# Variants of a minibinder against a Niabella PhnB-like protein

The starting design is an 89-residue helical minibinder that rests mainly with helices 1 and 2 against its target, a PhnB-like domain-containing protein from Niabella. All structures and outcomes here are computed, not measured.

Target sequence: MNRIKSYLTFNGNCREAMIFYRGCLGGELHFLTLAESAAGMQLPEYMGSYILQASLRASGIEIIATDIVPEEGWHCGNNIALLMECQSLNELLTVYRRLGKEGISYQRVVPAAGGNYIGTLKDKFGIRWMLHFDAQINGR

Starting design: SKSPEELERTRRRIRPLFEAAISMAENGASEWDVYRVTASAYARLDEAPPLESDPEIKRAVREIERAFERRGFKSLKKIKERRAARSAQ

Computed backbone of the complex, before any changes:
Amino acid sequence: MNRIKSYLTFNGNCREAMIFYRGCLGGELHFLTLAESAAGMQLPEYMGSYILQASLRASGIEIIATDIVPEEGWHCGNNIALLMECQSLNELLTVYRRLGKEGISYQRVVPAAGGNYIGTLKDKFGIRWMLHFDAQINGR
Amino acid sequence: SKSPEELERTRRRIRPLFEAAISMAENGASEWDVYRVTASAYARLDEAPPLESDPEIKRAVREIERAFERRGFKSLKKIKERRAARSAQ
Repeated sequence: MNRIKSYLTFNGNCREAMIFYRGCLGGELHFLTLAESAAGMQLPEYMGSYILQASLRASGIEIIATDIVPEEGWHCGNNIALLMECQSLNELLTVYRRLGKEGISYQRVVPAAGGNYIGTLKDKFGIRWMLHFDAQINGR
Repeated sequence: SKSPEELERTRRRIRPLFEAAISMAENGASEWDVYRVTASAYARLDEAPPLESDPEIKRAVREIERAFERRGFKSLKKIKERRAARSAQ
């Protein structure tokens, strides 16, 4: 069965960002550094600062990330956002506040038509989020 | 332009990427893995043109070139061609 996962590239601060996301979302966080990927050779200590791959797994959430920027360089875009379907209004409000710390709020959490709640933001690492809760389906 | 402090921070970010790519190539890593780490190092270097002449960076560039050659990896030529094309614009 095919799956789509979030794959995020950070500008050298992947470890800090993924620790932040675990604080916001919960879950299990794992890192593979460049030093660890060097085929059993002992590398200088400063070579261990870069994240080749990180993963955060929480209920229904999987985020993969790296510090390995693409050849074109690292650029923060505005044409993709991560959408989180929250299970309650309280979860939506809590996560919105946590992710938005030192970030930019585009749409604060407000009721929408049909008993939905939506909030949008860009977090302090430049990732865009949409948080959604449908009271008629999930929490009434 | 970048300050001396910013250039030193950038140098510290670039060197580990080249050194990791060299070690990975020498220890049997795939061309894809070596390529993506190498390309990332060059992307960082493109952000700091004064570092092109840094002796440690030049040494690392020569070492990664030899590592690609020893492994028969062709992808470094593509990185250099694309970098050259971007500089010509």

Helix 1 covers a largely hydrophobic surface that includes target Leu34, Tyr46, Met47 and Tyr50. Helix 2 is more polar in its interactions: binder Arg36, Ser40 and Arg44 hydrogen-bond to target Tyr7, the Val69 backbone and Asn11, respectively. From helix 5, binder Arg82 forms a salt bridge with target Glu71.

Each trial edits the reference, meaning the best design so far, and is compared with it.

## 1. P16N/R44M

Versus the reference, P16N/R44M is probably the weaker binder. The edits replace binder Pro16, which lies against target Tyr46 and Met47, and binder Arg44, which hydrogen-bonds to target Asn11. The variant cannot be placed reliably, so its contacts offer no explanation.

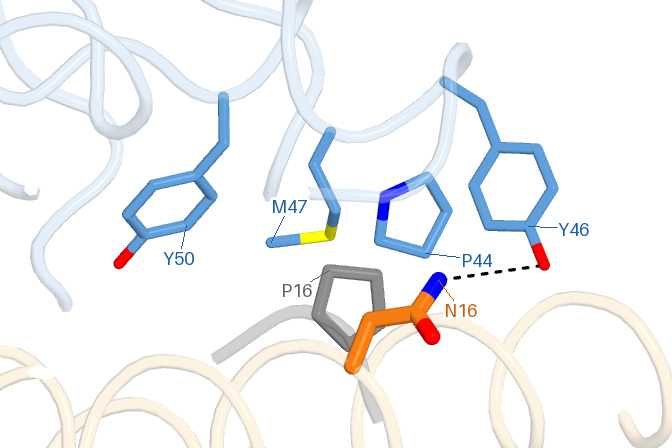
P16N near target Pro44, Tyr46, Met47 and Tyr50, with the old side chain gray, the new one orange and target residues blue. Each close-up shows one of several predicted models, with close polar atoms joined by dashes; the text counts only contacts that most of the models share.

## 2. R13L/E19R

With R13L/E19R, predicted binding rises sharply. Binder Leu13 gives up the arginine's hydrogen bond to target Asn11, keeps target Tyr50 and adds Met47. Binder Arg19 lies along target Met41, whereas the glutamate only grazed Met47. Better coverage of these methionines may explain the gain, though neither edit is tested alone. This variant becomes the reference.

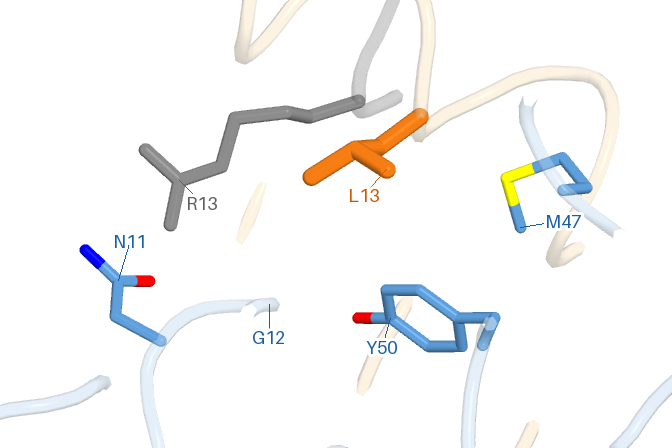
R13L near target Asn11, Met47 and Tyr50.

## 3. R19F/R44I

R19F/R44I greatly lowers modelled affinity. Binder Phe19 hardly reaches target Met41. Binder Ile44 still meets target Val69 but cannot make the arginine's hydrogen bonds to Asn11 and Tyr50. A salt bridge between binder Arg86 and target Glu71 also disappears.

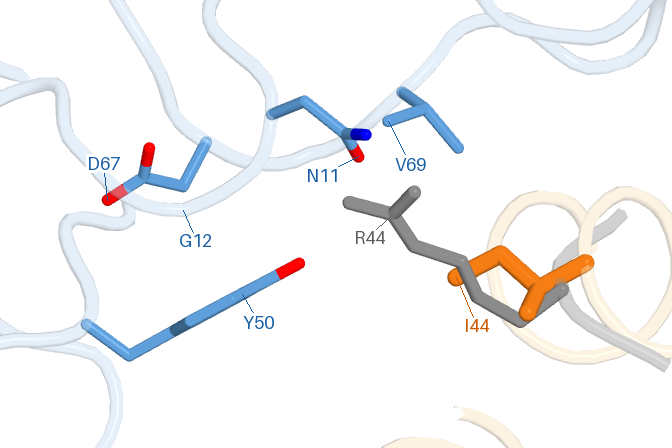
R44I near target Asn11, Tyr50 and Val69.

## 4. P16D/R44K

For P16D/R44K, predicted binding is about steady. Binder Asp16 keeps the proline's contacts with target Pro44 and Met47 and adds a hydrogen bond to Tyr46, while binder Arg12 stops resting on that ring. Binder Lys44 retains target Asn11 and Val69 but loses Tyr50. Gains and losses may cancel, and the reference stands.

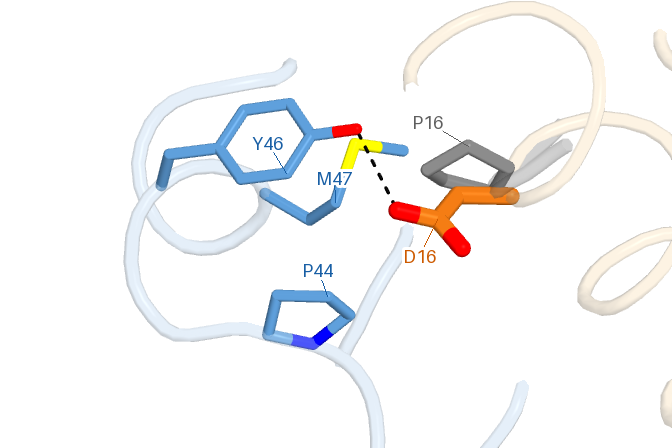
P16D near target Pro44, Tyr46 and Met47.

## 5. N27T/R44Q

Versus the reference, N27T/R44Q is predicted to bind far more weakly. Binder Thr27 loses only a marginal contact with target Ala39. Binder Gln44, shorter than arginine and uncharged, merely brushes target Asn11 and Val69, and the salt bridge from binder Arg86 to target Glu71 goes. The missing hydrogen bonds at position 44 are a plausible cause, though not an isolated one.

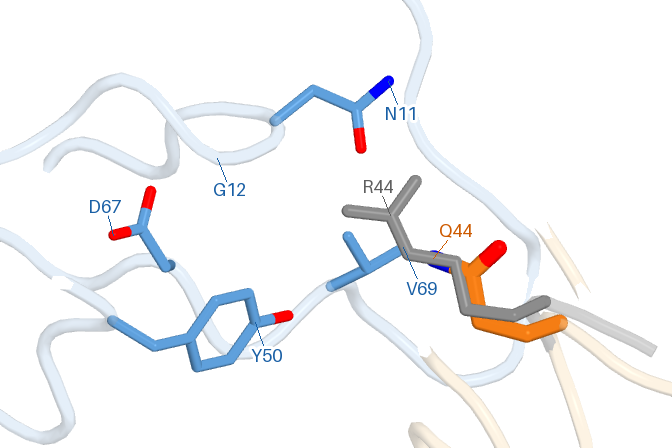
R44Q near target Asn11, Tyr50 and Val69.

## 6. K58Q/V61I

With K58Q/V61I, modelled binding rises. Both binder positions lie in helix 4 and make no lasting target contact before or after. Elsewhere, binder Arg86 gains a hydrogen bond to the backbone of target Glu71, so the effect may be indirect. Both edits are carried forward.

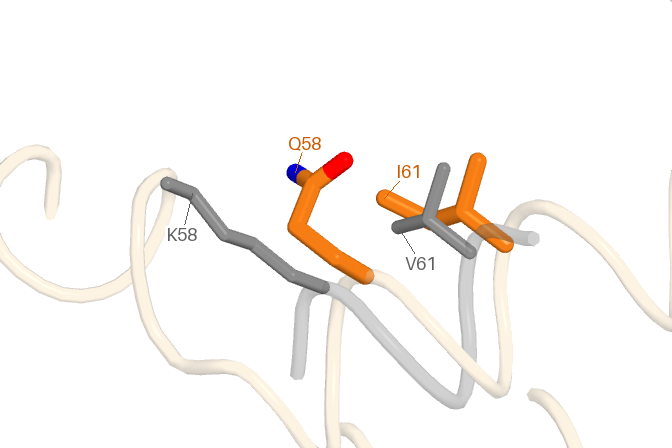
K58Q/V61I, with no target residue close enough to draw.

## 7. L13M/P16D

L13M/P16D cuts predicted affinity sharply. Binder Met13 meets target Tyr46 instead of Met47 and Tyr50, and binder Asp16 again hydrogen-bonds to Tyr46. Contacts rearrange along helix 1, where Ser23 loses its bond to target Ala39. Since Asp16 is tolerated alongside Lys44 in trial 4, the methionine or its pairing with aspartate may be responsible.

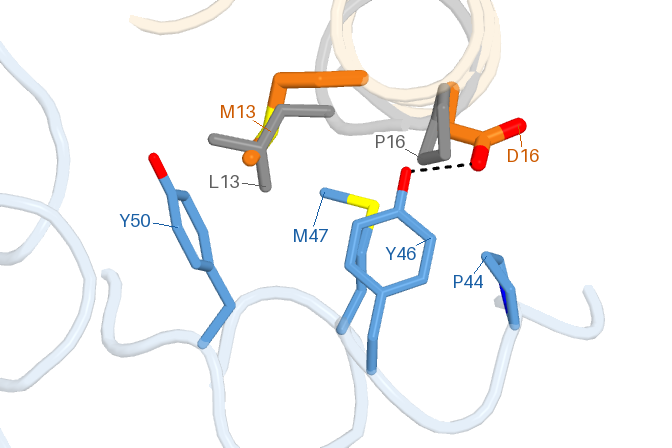
L13M/P16D near target Pro44, Tyr46, Met47 and Tyr50.

## 8. S23V

For S23V, computed binding is much lower. Binder Ser23 hydrogen-bonds to the backbone of target Ala38 and Ala39, in a loop. Valine has no hydroxyl to offer and instead touches target Met41 and Leu43. Binder Arg12 and Leu13 also lose target Tyr46 and Met47, respectively, suggesting that the serine helps seat the whole helix.

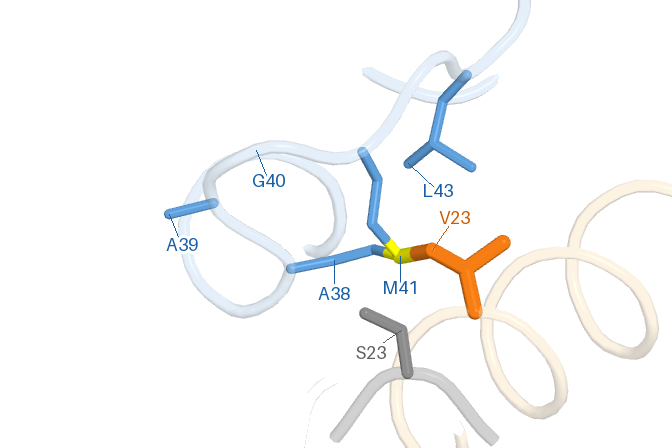
S23V near target Ala38, Ala39, Met41 and Leu43.

## 9. R9K

Versus the reference, R9K is expected to bind about equally well. Neither side chain at this helix 1 position holds a target contact, and the positive charge is preserved. The reference is unchanged.

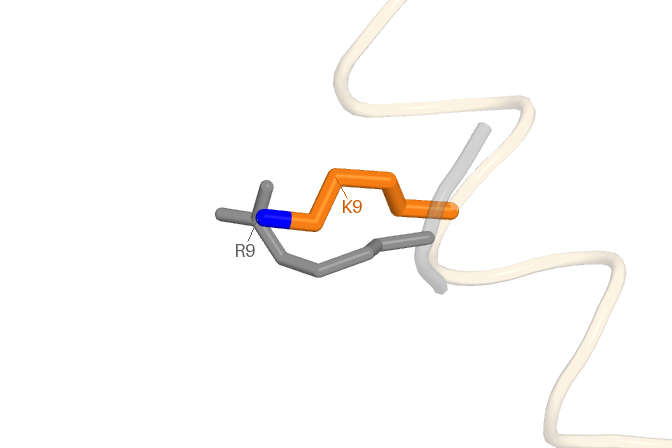
R9K, with no target residue close enough to draw.

## 10. S40W

With S40W, predicted binding drops steeply. Binder Ser40 nestles against target Ile68 and Val69 and hydrogen-bonds to the Val69 backbone. The variant has no dependable placement, but tryptophan is probably too bulky for so close an approach.

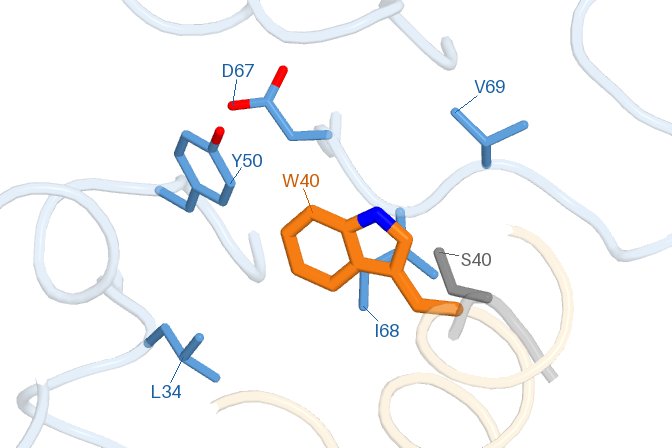
S40W near target Leu34, Tyr50, Ile68 and Val69.

## 11. L17M/A39L

L17M/A39L greatly reduces computed affinity. Binder Met17 only skims target Tyr50, where leucine sat firmly. Binder Leu39 still touches target Glu71, but binder Tyr35 loses its hydrogen bond to that glutamate, possibly through crowding. The bond from binder Ser23 to target Ala39 is also lost.

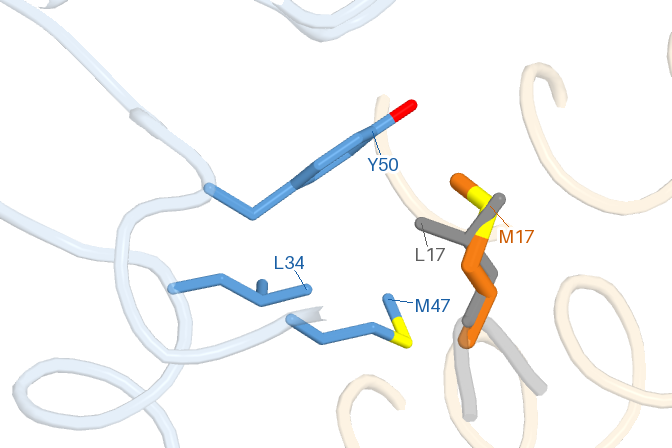
L17M near target Leu34, Met47 and Tyr50.

## 12. A43S

For A43S, modelled binding is lower. Binder Ser43 keeps the alanine's contact with target Glu71 and adds hydrogen bonds to the backbone of Pro70, Glu71 and Gly73. However, binder Leu13 leaves target Tyr50, and binder Arg86 loses its backbone bond to Glu71. The new bonds apparently do not repay these losses.

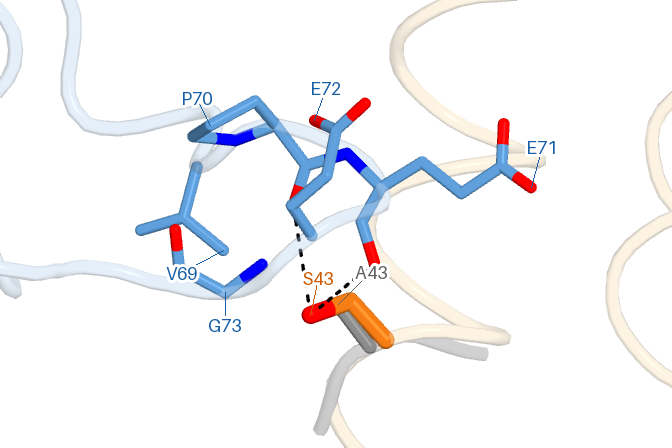
A43S near target Pro70, Glu71 and Gly73.

## 13. S23Y

Versus the reference, S23Y is predicted to be the weaker binder. Binder Tyr23 exchanges the serine's hydrogen bonds for packing against target Leu34, Ala38 and Leu43. The binder shifts, perhaps to accommodate the ring, and its Arg12 and Leu13 part from target Tyr46 and Met47, respectively.

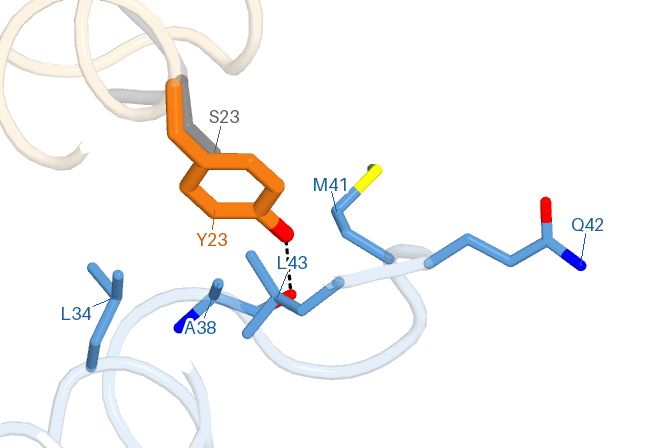
S23Y near target Leu34, Ala38, Met41 and Leu43, with the old binder laid onto the new pose.

## 14. R12F/L13A

With R12F/L13A, computed binding falls a long way. In the reference, binder Arg12 engages target Tyr46, and binder Leu13 covers target Met47 and Tyr50. Alanine is probably too short to do the same, but the variant's position is uncertain and the two effects cannot be separated.

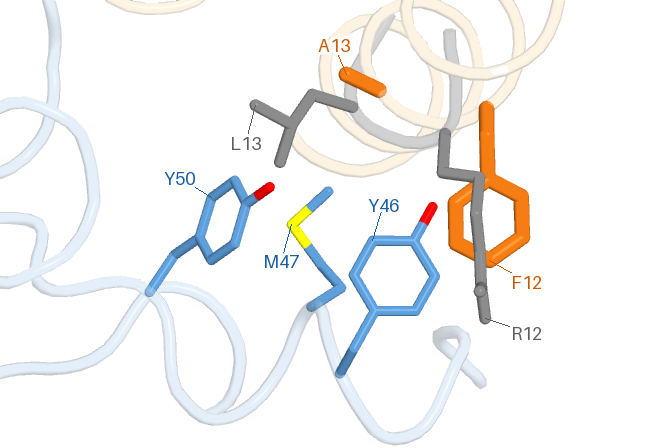
R12F/L13A near target Tyr46, Met47 and Tyr50.

## 15. S23L

S23L lowers predicted affinity greatly. Like valine, binder Leu23 touches target Met41 and Leu43 without bonding to the loop backbone, and the same contacts of binder Arg12 and Leu13 vanish. Because the larger tyrosine costs less, size alone seems not to explain this position; all three replacements lose the serine's hydrogen bonds.

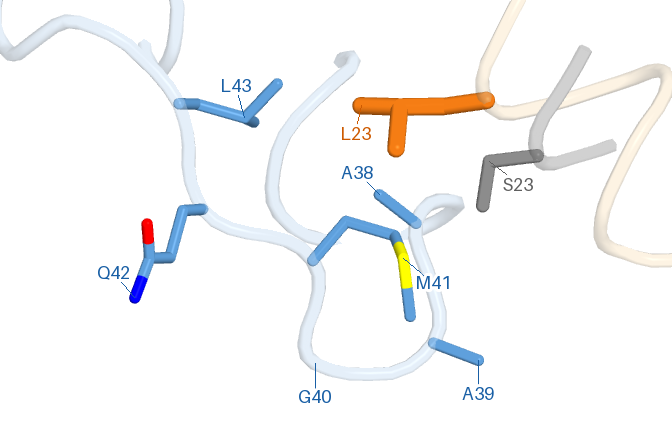
S23L near target Ala38, Ala39, Met41 and Leu43.

## 16. P16D/R44H

For P16D/R44H, expected binding is far lower. Binder Asp16 bonds to target Tyr46 but loses Met47, while binder His44 keeps target Val69 but loses Asn11. Binder Ser23 and Ser40 also shed contacts. The contrast with trial 4, on a slightly different background, suggests that histidine lacks the reach or charge that lysine supplies.

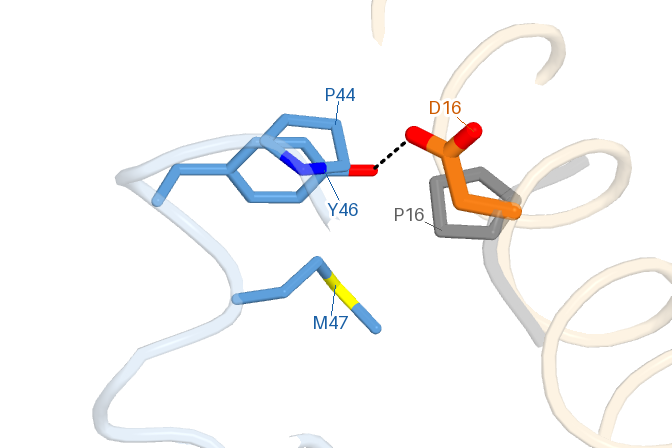
P16D near target Pro44, Tyr46 and Met47.

## 17. R36Y/I79H

Versus the reference, R36Y/I79H is modelled as the weaker binder. Binder Tyr36 reproduces the arginine's hydrogen bond to target Tyr7 and its contacts with Leu52 and Ile68. Binder His79 meets target Glu71 more fully than isoleucine did, but binder Ala39 and Arg82 lose their packing there. The contacts do not settle which edit is responsible.

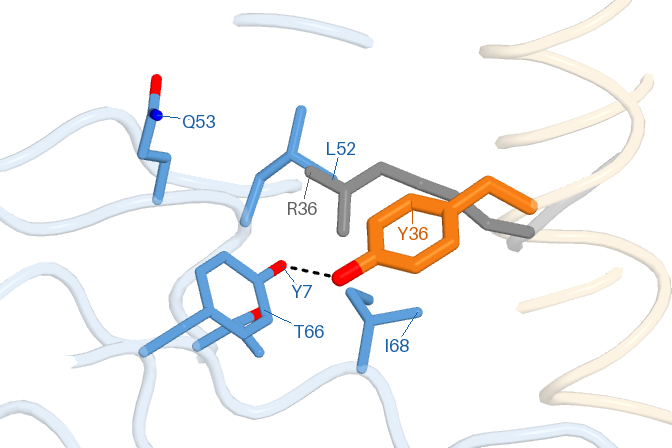
R36Y near target Tyr7, Leu52 and Ile68.

## 18. R19D/R44E

With R19D/R44E, predicted binding drops sharply. Shorter, acidic side chains replace the binder arginines that reach target Met41, Asn11 and Val69, and no reliable arrangement emerges. Lost reach may contribute, as may repulsion between binder Glu44 and nearby target Asp67.

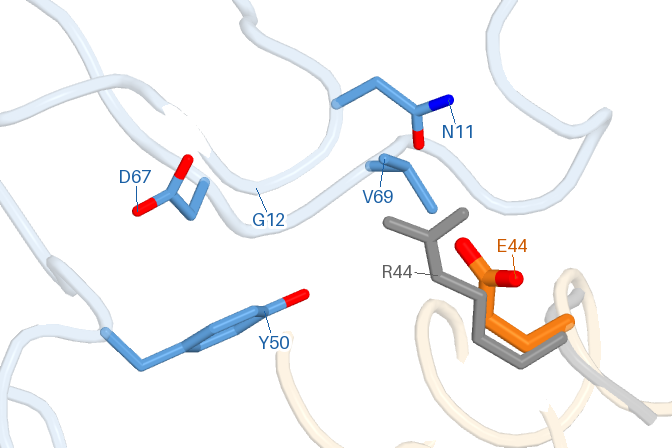
R44E near target Asn11, Asp67 and Val69, with the variant laid onto the earlier design's pose.

## 19. S87L

S87L raises computed affinity. Neither serine nor leucine at this helix 5 position makes a persistent target contact, so the contacts do not explain the gain. Leucine's greater preference for helices may steady the segment carrying binder Arg82 and Arg86. The edit is kept.

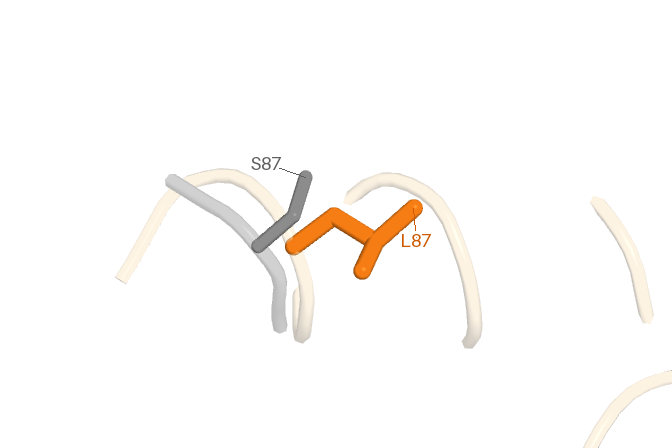
S87L, with no target residue close enough to draw.

## The final design and what the target favors

The best design carries R13L/E19R/K58Q/V61I/S87L. It is predicted to bind far better than the start, with a confidently modelled interface.

Final sequence: SKSPEELERTRRLIRPLFRAAISMAENGASEWDVYRVTASAYARLDEAPPLESDPEIQRAIREIERAFERRGFKSLKKIKERRAARLAQ

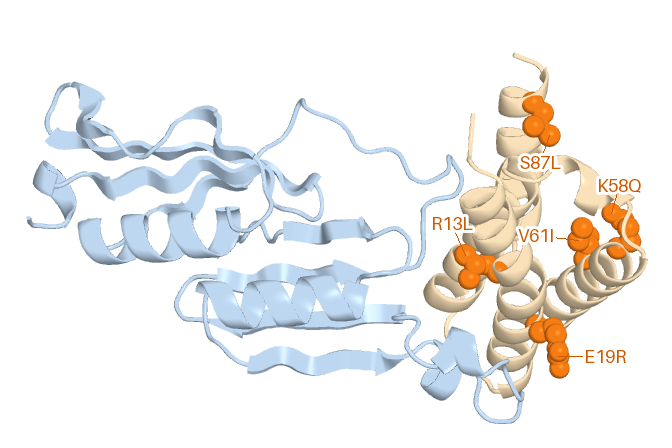
The final complex, with the target pale blue, the binder pale orange and side chains that differ from the start as orange spheres.

On binder helix 1, the predictions favor leucine at 13 against target Met47 and Tyr50, together with arginine at 19 along target Met41. Binder Pro16 and Leu17 are retained, although aspartate at 16 is tolerated in one pairing. The clearest preference is for serine at 23, whose small side chain bonds to the backbone of target Ala38 and Ala39.

On binder helix 2, they favor serine at 40 against the target Val69 backbone, and a long, positively charged donor at 44 that reaches target Asn11. Binder Arg36 spans target Tyr7, Leu52 and Ile68. Target Glu71 is best served by alanines at binder positions 39 and 43, with polar partners at Tyr35, Arg82 and Arg86.

The predictions disfavor hydrophobic or aromatic replacements for the two serines, and every variant with a neutral or acidic residue at binder position 44 fares worse, though always alongside another edit. Added hydrogen bonds need not help when existing contacts are lost, whereas edits outside the interface can improve predicted binding.